Side-chain swaps in an antibody against a DUF2000 domain

The binder covered a surface of helices, loops and short stretches of strand, where nonpolar side chains lay among acidic, basic and amide groups. This surface belonged to a DUF2000 domain-containing protein from Bacteria candidate phyla, and the binder was an antibody Fv. Every structure and outcome described here was computed, and none was measured.

Target sequence: MQGDGVTTHRFVCVLSKKIENGRALNALGHMAAGLVGLIGKNDDFRFRDYVDADGNAHKNISDNPFIVLSAKNSNKLRTLKEELIEKNIPFTDFINTMVEGTYFEQHQRTNKTKEVDLEYFGICFFAEDYLAKQLTKKFSLFS

Starting antibody: VH: EVQLVESGGGLVQPGGSLRLSCAASGYVSGDEKLHWVRQAPGKGLEWIGGILPPTGKPIFSPKFKGRFTISADTSKNTAYLQMNSLRAEDTAVYYCARDKLYAVMAYWGQGTLVTVSS VL: DIQMTQSPSSLSASVGDRVTITCRASSSVSFFYLHWYQQKPGKAPKLLIYSASRLQSGVPSRFSGSRSGTDFTLTISSLQPEDFATYYCQQTFTKSTFGQGTKVEIK

This is the structural model for those sequences.
Amino acid sequence: MQGDGVTTHRFVCVLSKKIENGRALNALGHMAAGLVGLIGKNDDFRFRDYVDADGNAHKNISDNPFIVLSAKNSNKLRTLKEELIEKNIPFTDFINTMVEGTYFEQHQRTNKTKEVDLEYFGICFFAEDYLAKQLTKKFSLFS
Amino acid sequence: EVQLVESGGGLVQPGGSLRLSCAASGYVSGDEKLHWVRQAPGKGLEWIGGILPPTGKPIFSPKFKGRFTISADTSKNTAYLQMNSLRAEDTAVYYCARDKLYAVMAYWGQGTLVTVSS
Amino acid sequence: DIQMTQSPSSLSASVGDRVTITCRASSSVSFFYLHWYQQKPGKAPKLLIYSASRLQSGVPSRFSGSRSGTDFTLTISSLQPEDFATYYCQQTFTKSTFGQGTKVEIK
């Protein structure tokens, strides 16, 4: 964690242990891309080019930590979502109706499913370090 | 988009009660709150509280907790502000507003005037 | 609770002037939580800038926002006749707090 005397931040993605790794990685990718799009341009993201010894730029990787954690089940993710809403923290989530079929079919399936019947695969958010740690102290590293 | 209409304002005596309504048209997401904000004549904006309508769980400014309550009726897409034990300093225009994920009040009603006078 | 101290309380300016309004937070506030509103007499507030620096749809590019530490700044690069109004900052971490407002008047 690197700060220049200013508040530092981190990305956090919490993934369900109930899903296989390929699906978890897919969910993480969608949520991370969606979160950056949702928040928009933000100097606190600290996206940087990394320049190699030949002068090639490896583009747009954040200097902030990106922490990947595990949730025991969907209800732990649902509880985290409620806390994020209460604190007005921007986030993206990924749910079971967002997999398989065309994107049109995914939207239709989501539209006809009540929230109580959804299974949460993950949540991704960006927050100041102290707040991110507080929100996620009950989750373990993804493994 | 969302349209918001406040109603229920008027003249009330000190010590009285009044219930304001905020009817929302359009889709309200389960993570978007409805807020009450007031503005006394010639004064600034003052947040009273908000509610997440699907859960019915209000959040209050500490100043207003106790005398004011916030509720919602999801079947009518309406939030309410119940005001009790009103005082002259509660005279204000009362706005409702709808947030996005950051409690950014992107949509506002026209406001309804409450006058507390004997 | 986080308090927002807005300065100045009022200012007089001419069309074409650069105007700067500052909000200071009583404790550290992430850029996510700071927003700016414009209000004209008899009207509801109108969102100008959210998340410290993002312009709301339809807001002219002469408006901008920035952060330095606990200070947040709204800038109007070249004041127009329609910009004479009262401006409020707002923080939204858990509970909302507005600054007391800055009235921008014609000189």

Numbering ran sequentially along each chain, without an antibody numbering scheme. Antibody residues are marked heavy-chain or light-chain, and all others belong to the target.

In the starting model, heavy-chain D31, K33 and L52 gathered around target I85, while heavy-chain CDR-H3 reached L38, N88 and P90. Light-chain CDR-L1 met D44, P90, F126 and E128, and light-chain CDR-L3 met K87, N88 and L131. Each mutant carried one swap and was compared with the baseline, the best design up to that point.

1. Heavy-chain L101→Q, in CDR-H3, left predicted binding unchanged. The leucine had rested against target L38, which the more polar glutamine only grazed. Neighboring heavy-chain Y102 picked up contacts with N88 and I89, perhaps making up the difference. The position appeared to tolerate a neutral polar group, but the baseline kept its leucine.

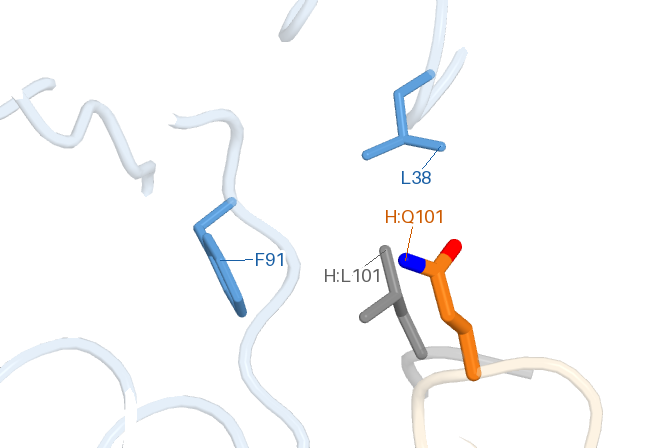
Heavy-chain L101→Q beside target L38 and F91, with the old side chain gray, the new one orange and target residues blue, as in all the close-ups. These views use one predicted model apiece and draw its polar contacts as dashes; some don't hold up in repeat predictions, and the text doesn't count them.

2. With heavy-chain Y102→T, also in CDR-H3, the mutant ranked worse. Tyrosine had hydrogen-bonded to the backbone of target L38 and leaned on P90. Threonine touched N88 and P90 but made no bond to L38. Since the swap removed both a ring and a far-reaching hydroxyl, it could not show which mattered. Tyrosine stayed.

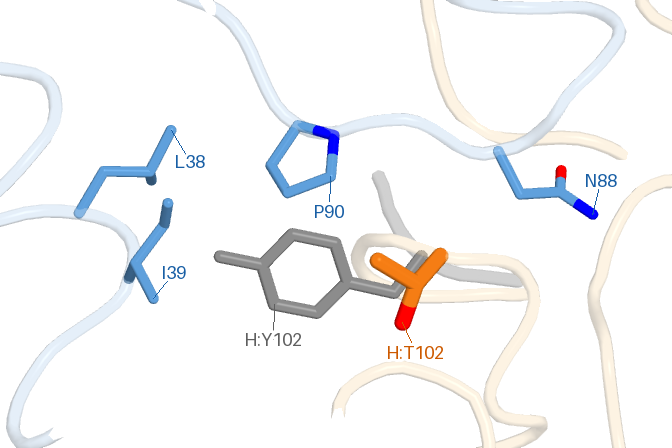
Heavy-chain Y102→T with target L38, I39, N88 and P90.

3. The predicted effect of light-chain R54→E, in CDR-L2, was negative. Arginine had only skimmed target I39, G40 and K41, and glutamate held no lasting contact, although light-chain T94 gained a backbone hydrogen bond to N88. Such faint contacts explained little. Possibly the charge reversal was unwelcome near the loop carrying the acidic D43 and D44. The swap was dropped.

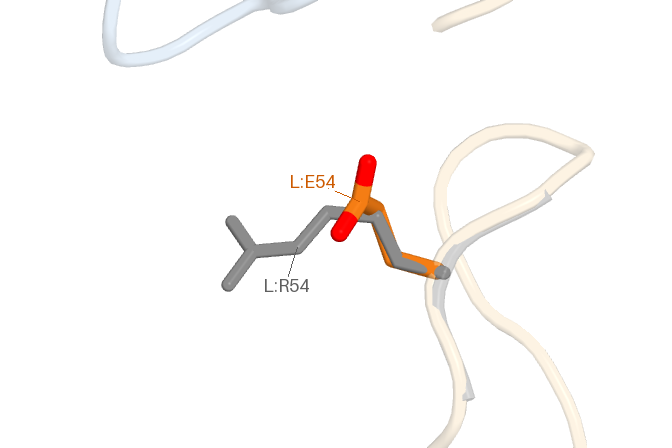
Light-chain R54→E, with the old binder laid onto the new pose and no target residue close enough to draw.

4. Heavy-chain Y102→F ranked about level with the baseline. Without the hydroxyl, the hydrogen bond to the target L38 backbone disappeared, but the ring stayed against P90 and also met I39. Light-chain Y33 gained a hydrogen bond to the N88 backbone. Set beside the threonine mutant, this suggested that the ring mattered more than its hydroxyl. The baseline did not change.

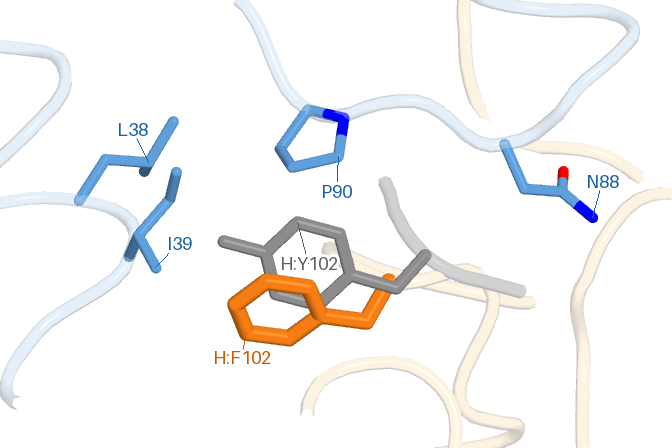
Heavy-chain Y102→F among target L38, I39, N88 and P90.

5. Heavy-chain Y102→R was expected to reduce affinity. Arginine gave up the tyrosine's contacts with target L38 and P90 and lay along I85, N88, I89 and F91. Elsewhere, heavy-chain K33 bonded to the E86 backbone, and the backbone of light-chain T94 bonded to N88. These additions were not enough, probably because a flexible, charged chain suited this largely nonpolar patch less well than a ring. It was not kept.

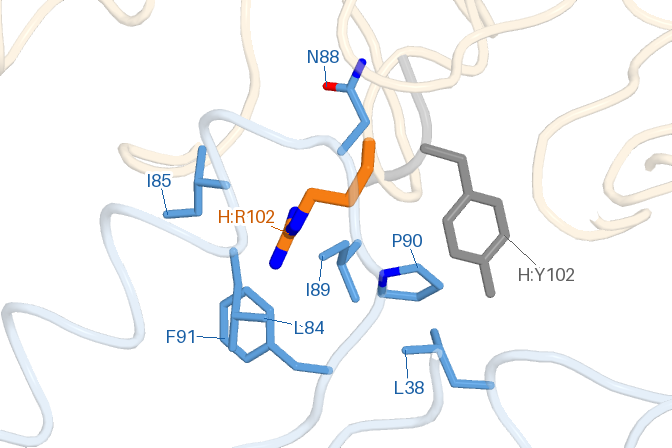
Heavy-chain Y102→R with target L38, L84, I85, N88, I89, P90 and F91.

6. For heavy-chain Y102→D, predicted binding was greatly reduced. Aspartate lost both the backbone hydrogen bond and the contact with target P90, retaining only a glancing touch on L38. A short carboxylate offers little nonpolar surface and is costly to shield from water, which may explain why it fared worse than either threonine or arginine. Tyrosine again remained.

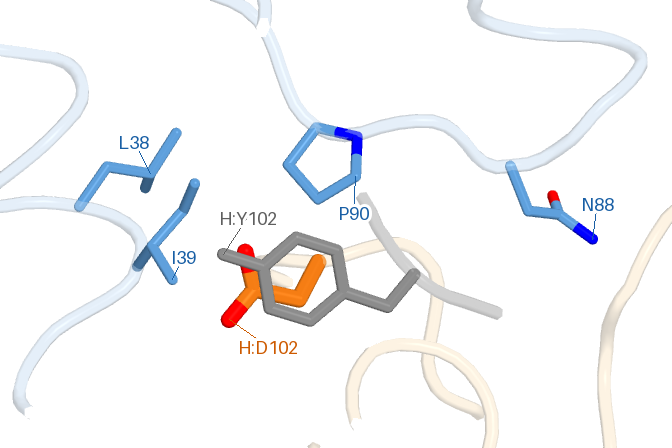
Heavy-chain Y102→D near target L38, I39, N88 and P90.

7. Light-chain T94→D, in CDR-L3, had a neutral predicted effect. Threonine had shared a backbone-to-backbone hydrogen bond with target K87, whereas aspartate merely brushed K87 and N88. Light-chain S30 meanwhile gained a hydrogen bond to D44. The lost bond was apparently either minor or compensated, and the new acid formed no salt bridge with the nearby lysine. The baseline stood.

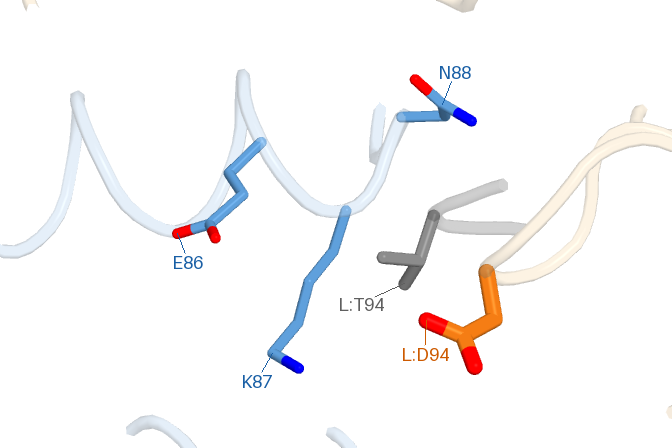
Light-chain T94→D beside target E86, K87 and N88.

8. Heavy-chain A103→S, in CDR-H3, ranked below the baseline. Alanine had sat against target N88, serine hydrogen-bonded to it, and heavy-chain Y102 added a contact with I89. The contacts alone did not account for the loss. A hydroxyl must give up water to enter an interface, and its new bond may not have repaid that cost. Alanine was retained.

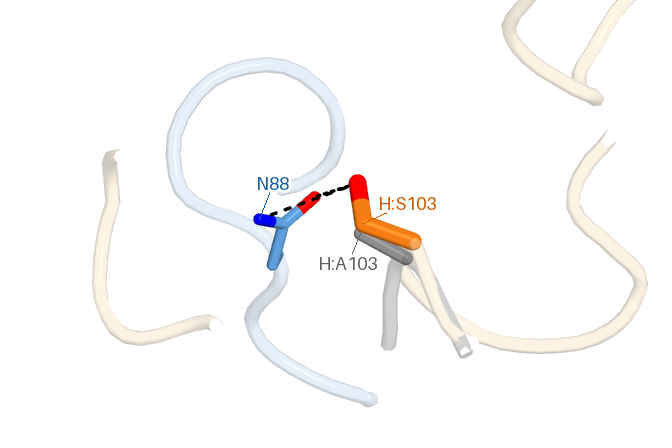
Heavy-chain A103→S next to target N88.

9. Swapping heavy-chain L101→D reduced predicted binding. The leucine's contact with target L38 vanished, and aspartate found no stable partner. Heavy-chain A103 also came away from N88, although heavy-chain Y102 reached F91. Because glutamine had been tolerated here, the likely problem was the negative charge or shorter reach, more than polarity itself. The mutant was set aside.

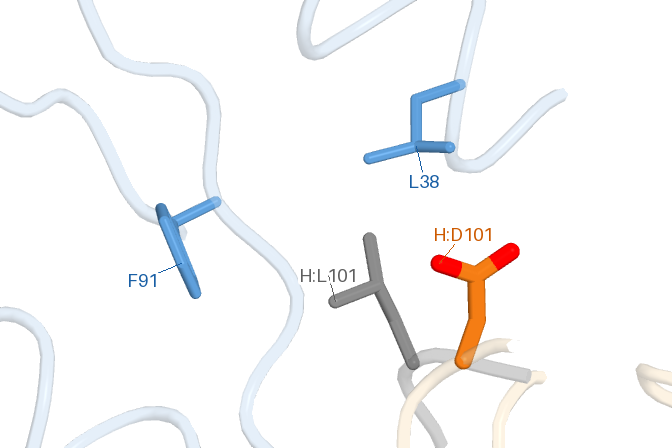
Heavy-chain L101→D with target L38 and F91.

10. Light-chain F32→Y, in CDR-L1, was expected to enhance affinity. Phenylalanine had lain against target P90 and F126. Tyrosine instead nestled against H9, N42 and D44 and hydrogen-bonded to each, while the antibody settled into a different position on the target. The added hydroxyl, which can both donate and accept hydrogen bonds, seemed well suited to this polar cluster, though the repositioning may have contributed too. This mutant became the baseline.

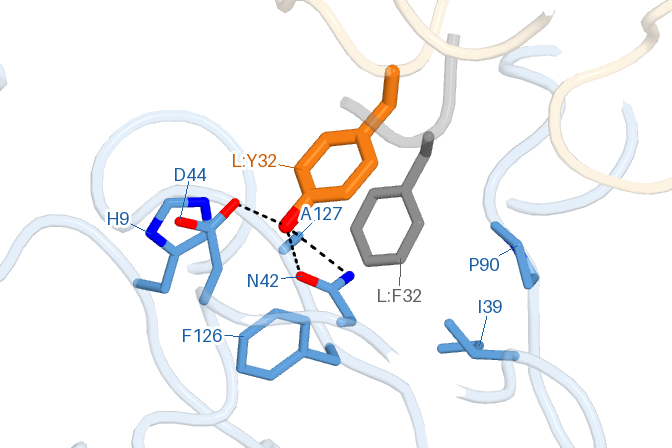
Light-chain F32→Y with target H9, I39, N42, D44, P90, F126 and A127.

11. Heavy-chain D99→E, in CDR-H3, ranked worse than the new baseline. Aspartate had made no persistent contact with the target, and the longer glutamate only just reached N88. Light-chain F93 lost its contact with K87. Since the charge was conserved, the extra length may have disturbed the neighboring loops, suggesting that a residue can matter without touching the target. Aspartate stayed.

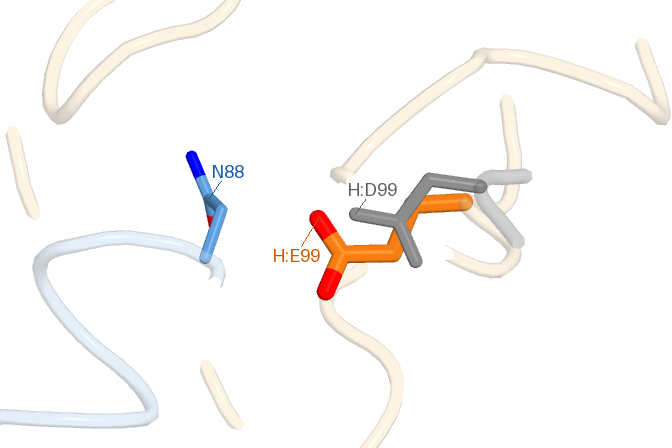
Heavy-chain D99→E near target N88.

12. For light-chain F31→Y, in CDR-L1, the predicted effect was positive. Phenylalanine had already rested against target D44, and tyrosine preserved that contact while adding a hydrogen bond to the same residue. A phenolic hydroxyl is a good donor to a carboxylate, so the swap plausibly supplied a polar partner without sacrificing the ring. It was carried forward, giving a baseline with light-chain Y31 and Y32.

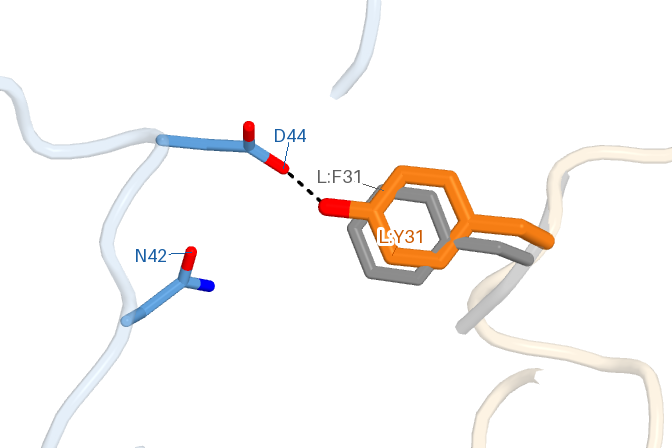
Light-chain F31→Y beside target N42 and D44.

13. Heavy-chain Y102→R, now made on the baseline with both new tyrosines, again ranked worse. Here the original tyrosine's only contact was with target P90, and arginine touched that same residue, so the contacts did not separate them. The result nevertheless agreed with the earlier inference that this position preferred an aromatic ring, which can lie flat against a proline. The swap was discarded.

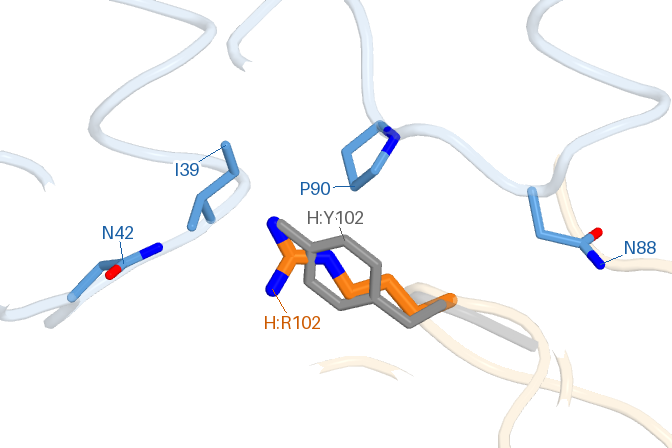
Heavy-chain Y102→R with target I39, N42, N88 and P90.

14. After heavy-chain D31→G, in CDR-H1, predicted binding was essentially the same. The aspartate, which had touched target I85 in the starting model, by now only grazed L38, and glycine made no sustained contact. Removing the side chain apparently cost little because it contributed little in this arrangement. The baseline kept aspartate.

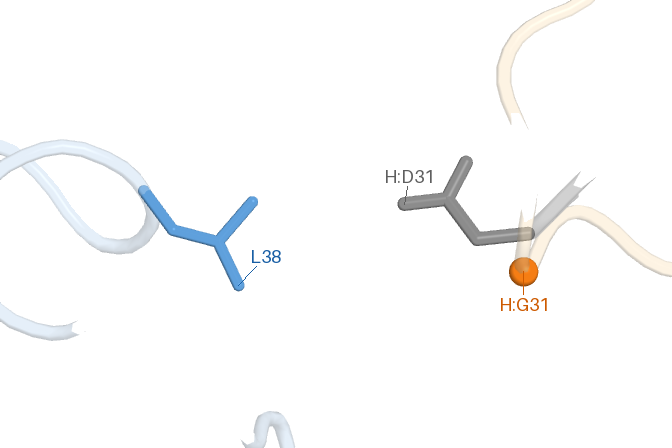
Heavy-chain D31→G near target L38.

15. Light-chain S30→K, in CDR-L1, was expected to reduce affinity. Serine had been in marginal contact with target E128, and lysine lay against it without forming a salt bridge. Next door, light-chain Y31 exchanged its hydrogen bond to D44 for one to the D43 backbone, and light-chain Y32 lost its bond to N42 and its packing against H9. Heavy-chain T55 gained a contact with E82. The long lysine probably unsettled the tyrosines, outweighing any attraction to the glutamate. Serine was kept.

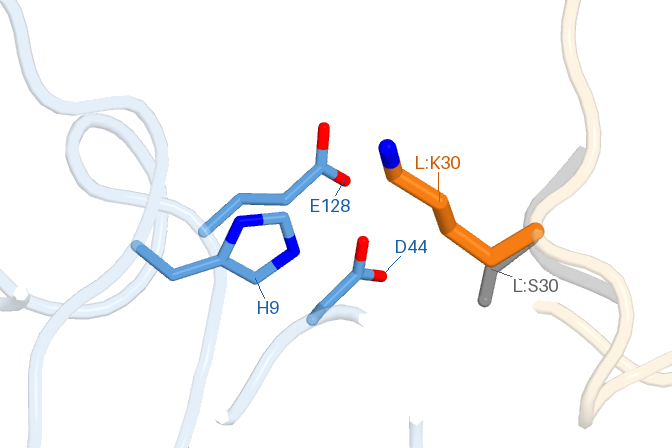
Light-chain S30→K with target H9, D44 and E128, the old binder laid onto the new pose.

16. The mutant carrying light-chain Y32→D ranked far worse. The tyrosine's hydrogen bonds to target H9, N42 and D44 all disappeared, leaving aspartate faintly touching K41, and the antibody moved. Heavy-chain K57 lost its salt bridge to E82, and heavy-chain L101 left I39 and P90. New contacts from heavy-chain D31, T55 and Y102, to I85, E82 and L38 respectively, did not compensate. Aspartate was presumably too short for the polar cluster and may have been repelled by D44. The baseline was unaltered.

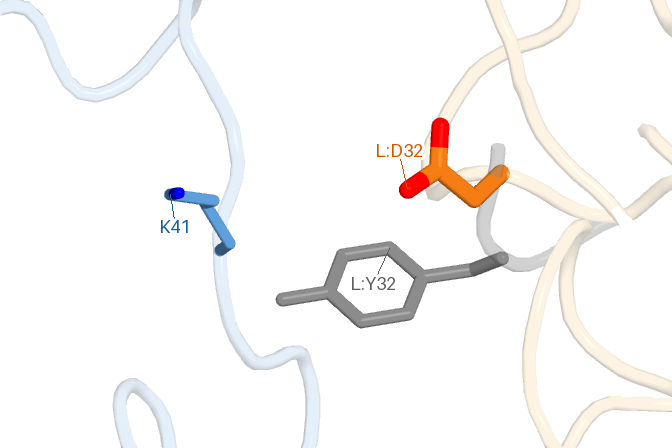
Light-chain Y32→D with target K41, the old binder laid onto the new pose.

17. Light-chain F93→M, in CDR-L3, had a negative predicted effect. Phenylalanine had pressed against target K87 and L131, whereas methionine only skimmed K87 and Y130. Light-chain Y32 also lost its hydrogen bond and packing with H9, though it gained packing against D44. Being hydrophobic was evidently not sufficient, and the broad, rigid ring probably filled this space better. Phenylalanine remained.

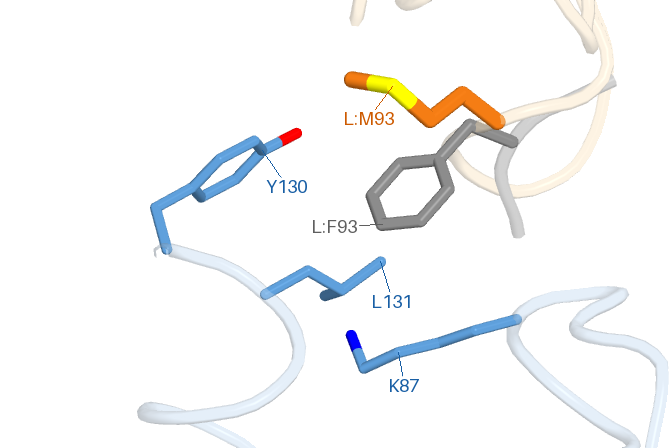
Light-chain F93→M among target K87, Y130 and L131.

The best design overall was mutant 12, which combined light-chain F32→Y and F31→Y. It ranked far better than the starting antibody, and its interface was predicted with confidence.

Final antibody: VH: EVQLVESGGGLVQPGGSLRLSCAASGYVSGDEKLHWVRQAPGKGLEWIGGILPPTGKPIFSPKFKGRFTISADTSKNTAYLQMNSLRAEDTAVYYCARDKLYAVMAYWGQGTLVTVSS VL: DIQMTQSPSSLSASVGDRVTITCRASSSVSYYYLHWYQQKPGKAPKLLIYSASRLQSGVPSRFSGSRSGTDFTLTISSLQPEDFATYYCQQTFTKSTFGQGTKVEIK

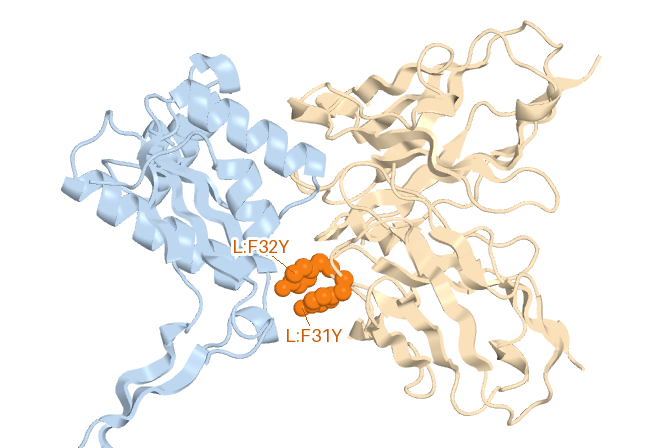
The whole final complex, with the target pale blue, the binder pale orange and the side chains that differ from the start shown as orange spheres.

What the predictions favored for this target was, above all, aromatic side chains with hydroxyls facing its polar cluster: light-chain Y32 at H9, N42 and D44, and light-chain Y31 at D44. On the nonpolar surfaces they favored an aromatic ring at heavy-chain 102 against P90, with or without a hydroxyl, and phenylalanine at light-chain 93 against K87 and L131. Heavy-chain L101 covered L38, I39 and P90, although glutamine had been tolerated there in the starting design. Alanine was preferred to serine at heavy-chain 103, beside N88, and arginine to glutamate at light-chain 54, which finally bonded to the K41 backbone.

Other contacts in the final model were never tested by a swap. Heavy-chain K33 and L52 held I85, heavy-chain K57 paired with E82, and heavy-chain I59 touched E86. N88 drew hydrogen bonds from heavy-chain K33 and light-chain Y33 and T92. Heavy-chain 31 and light-chain 94 each accepted the one swap tried.

The predictions argued most strongly against aspartate in place of the rings at light-chain 32 and heavy-chain 102. They also disfavored aspartate at heavy-chain 101, threonine or arginine at heavy-chain 102, methionine at light-chain 93, and the longer side chains tried at light-chain 30 and heavy-chain 99. Added hydrogen bonds were favored where they came with an aromatic ring and met the polar patch around D44.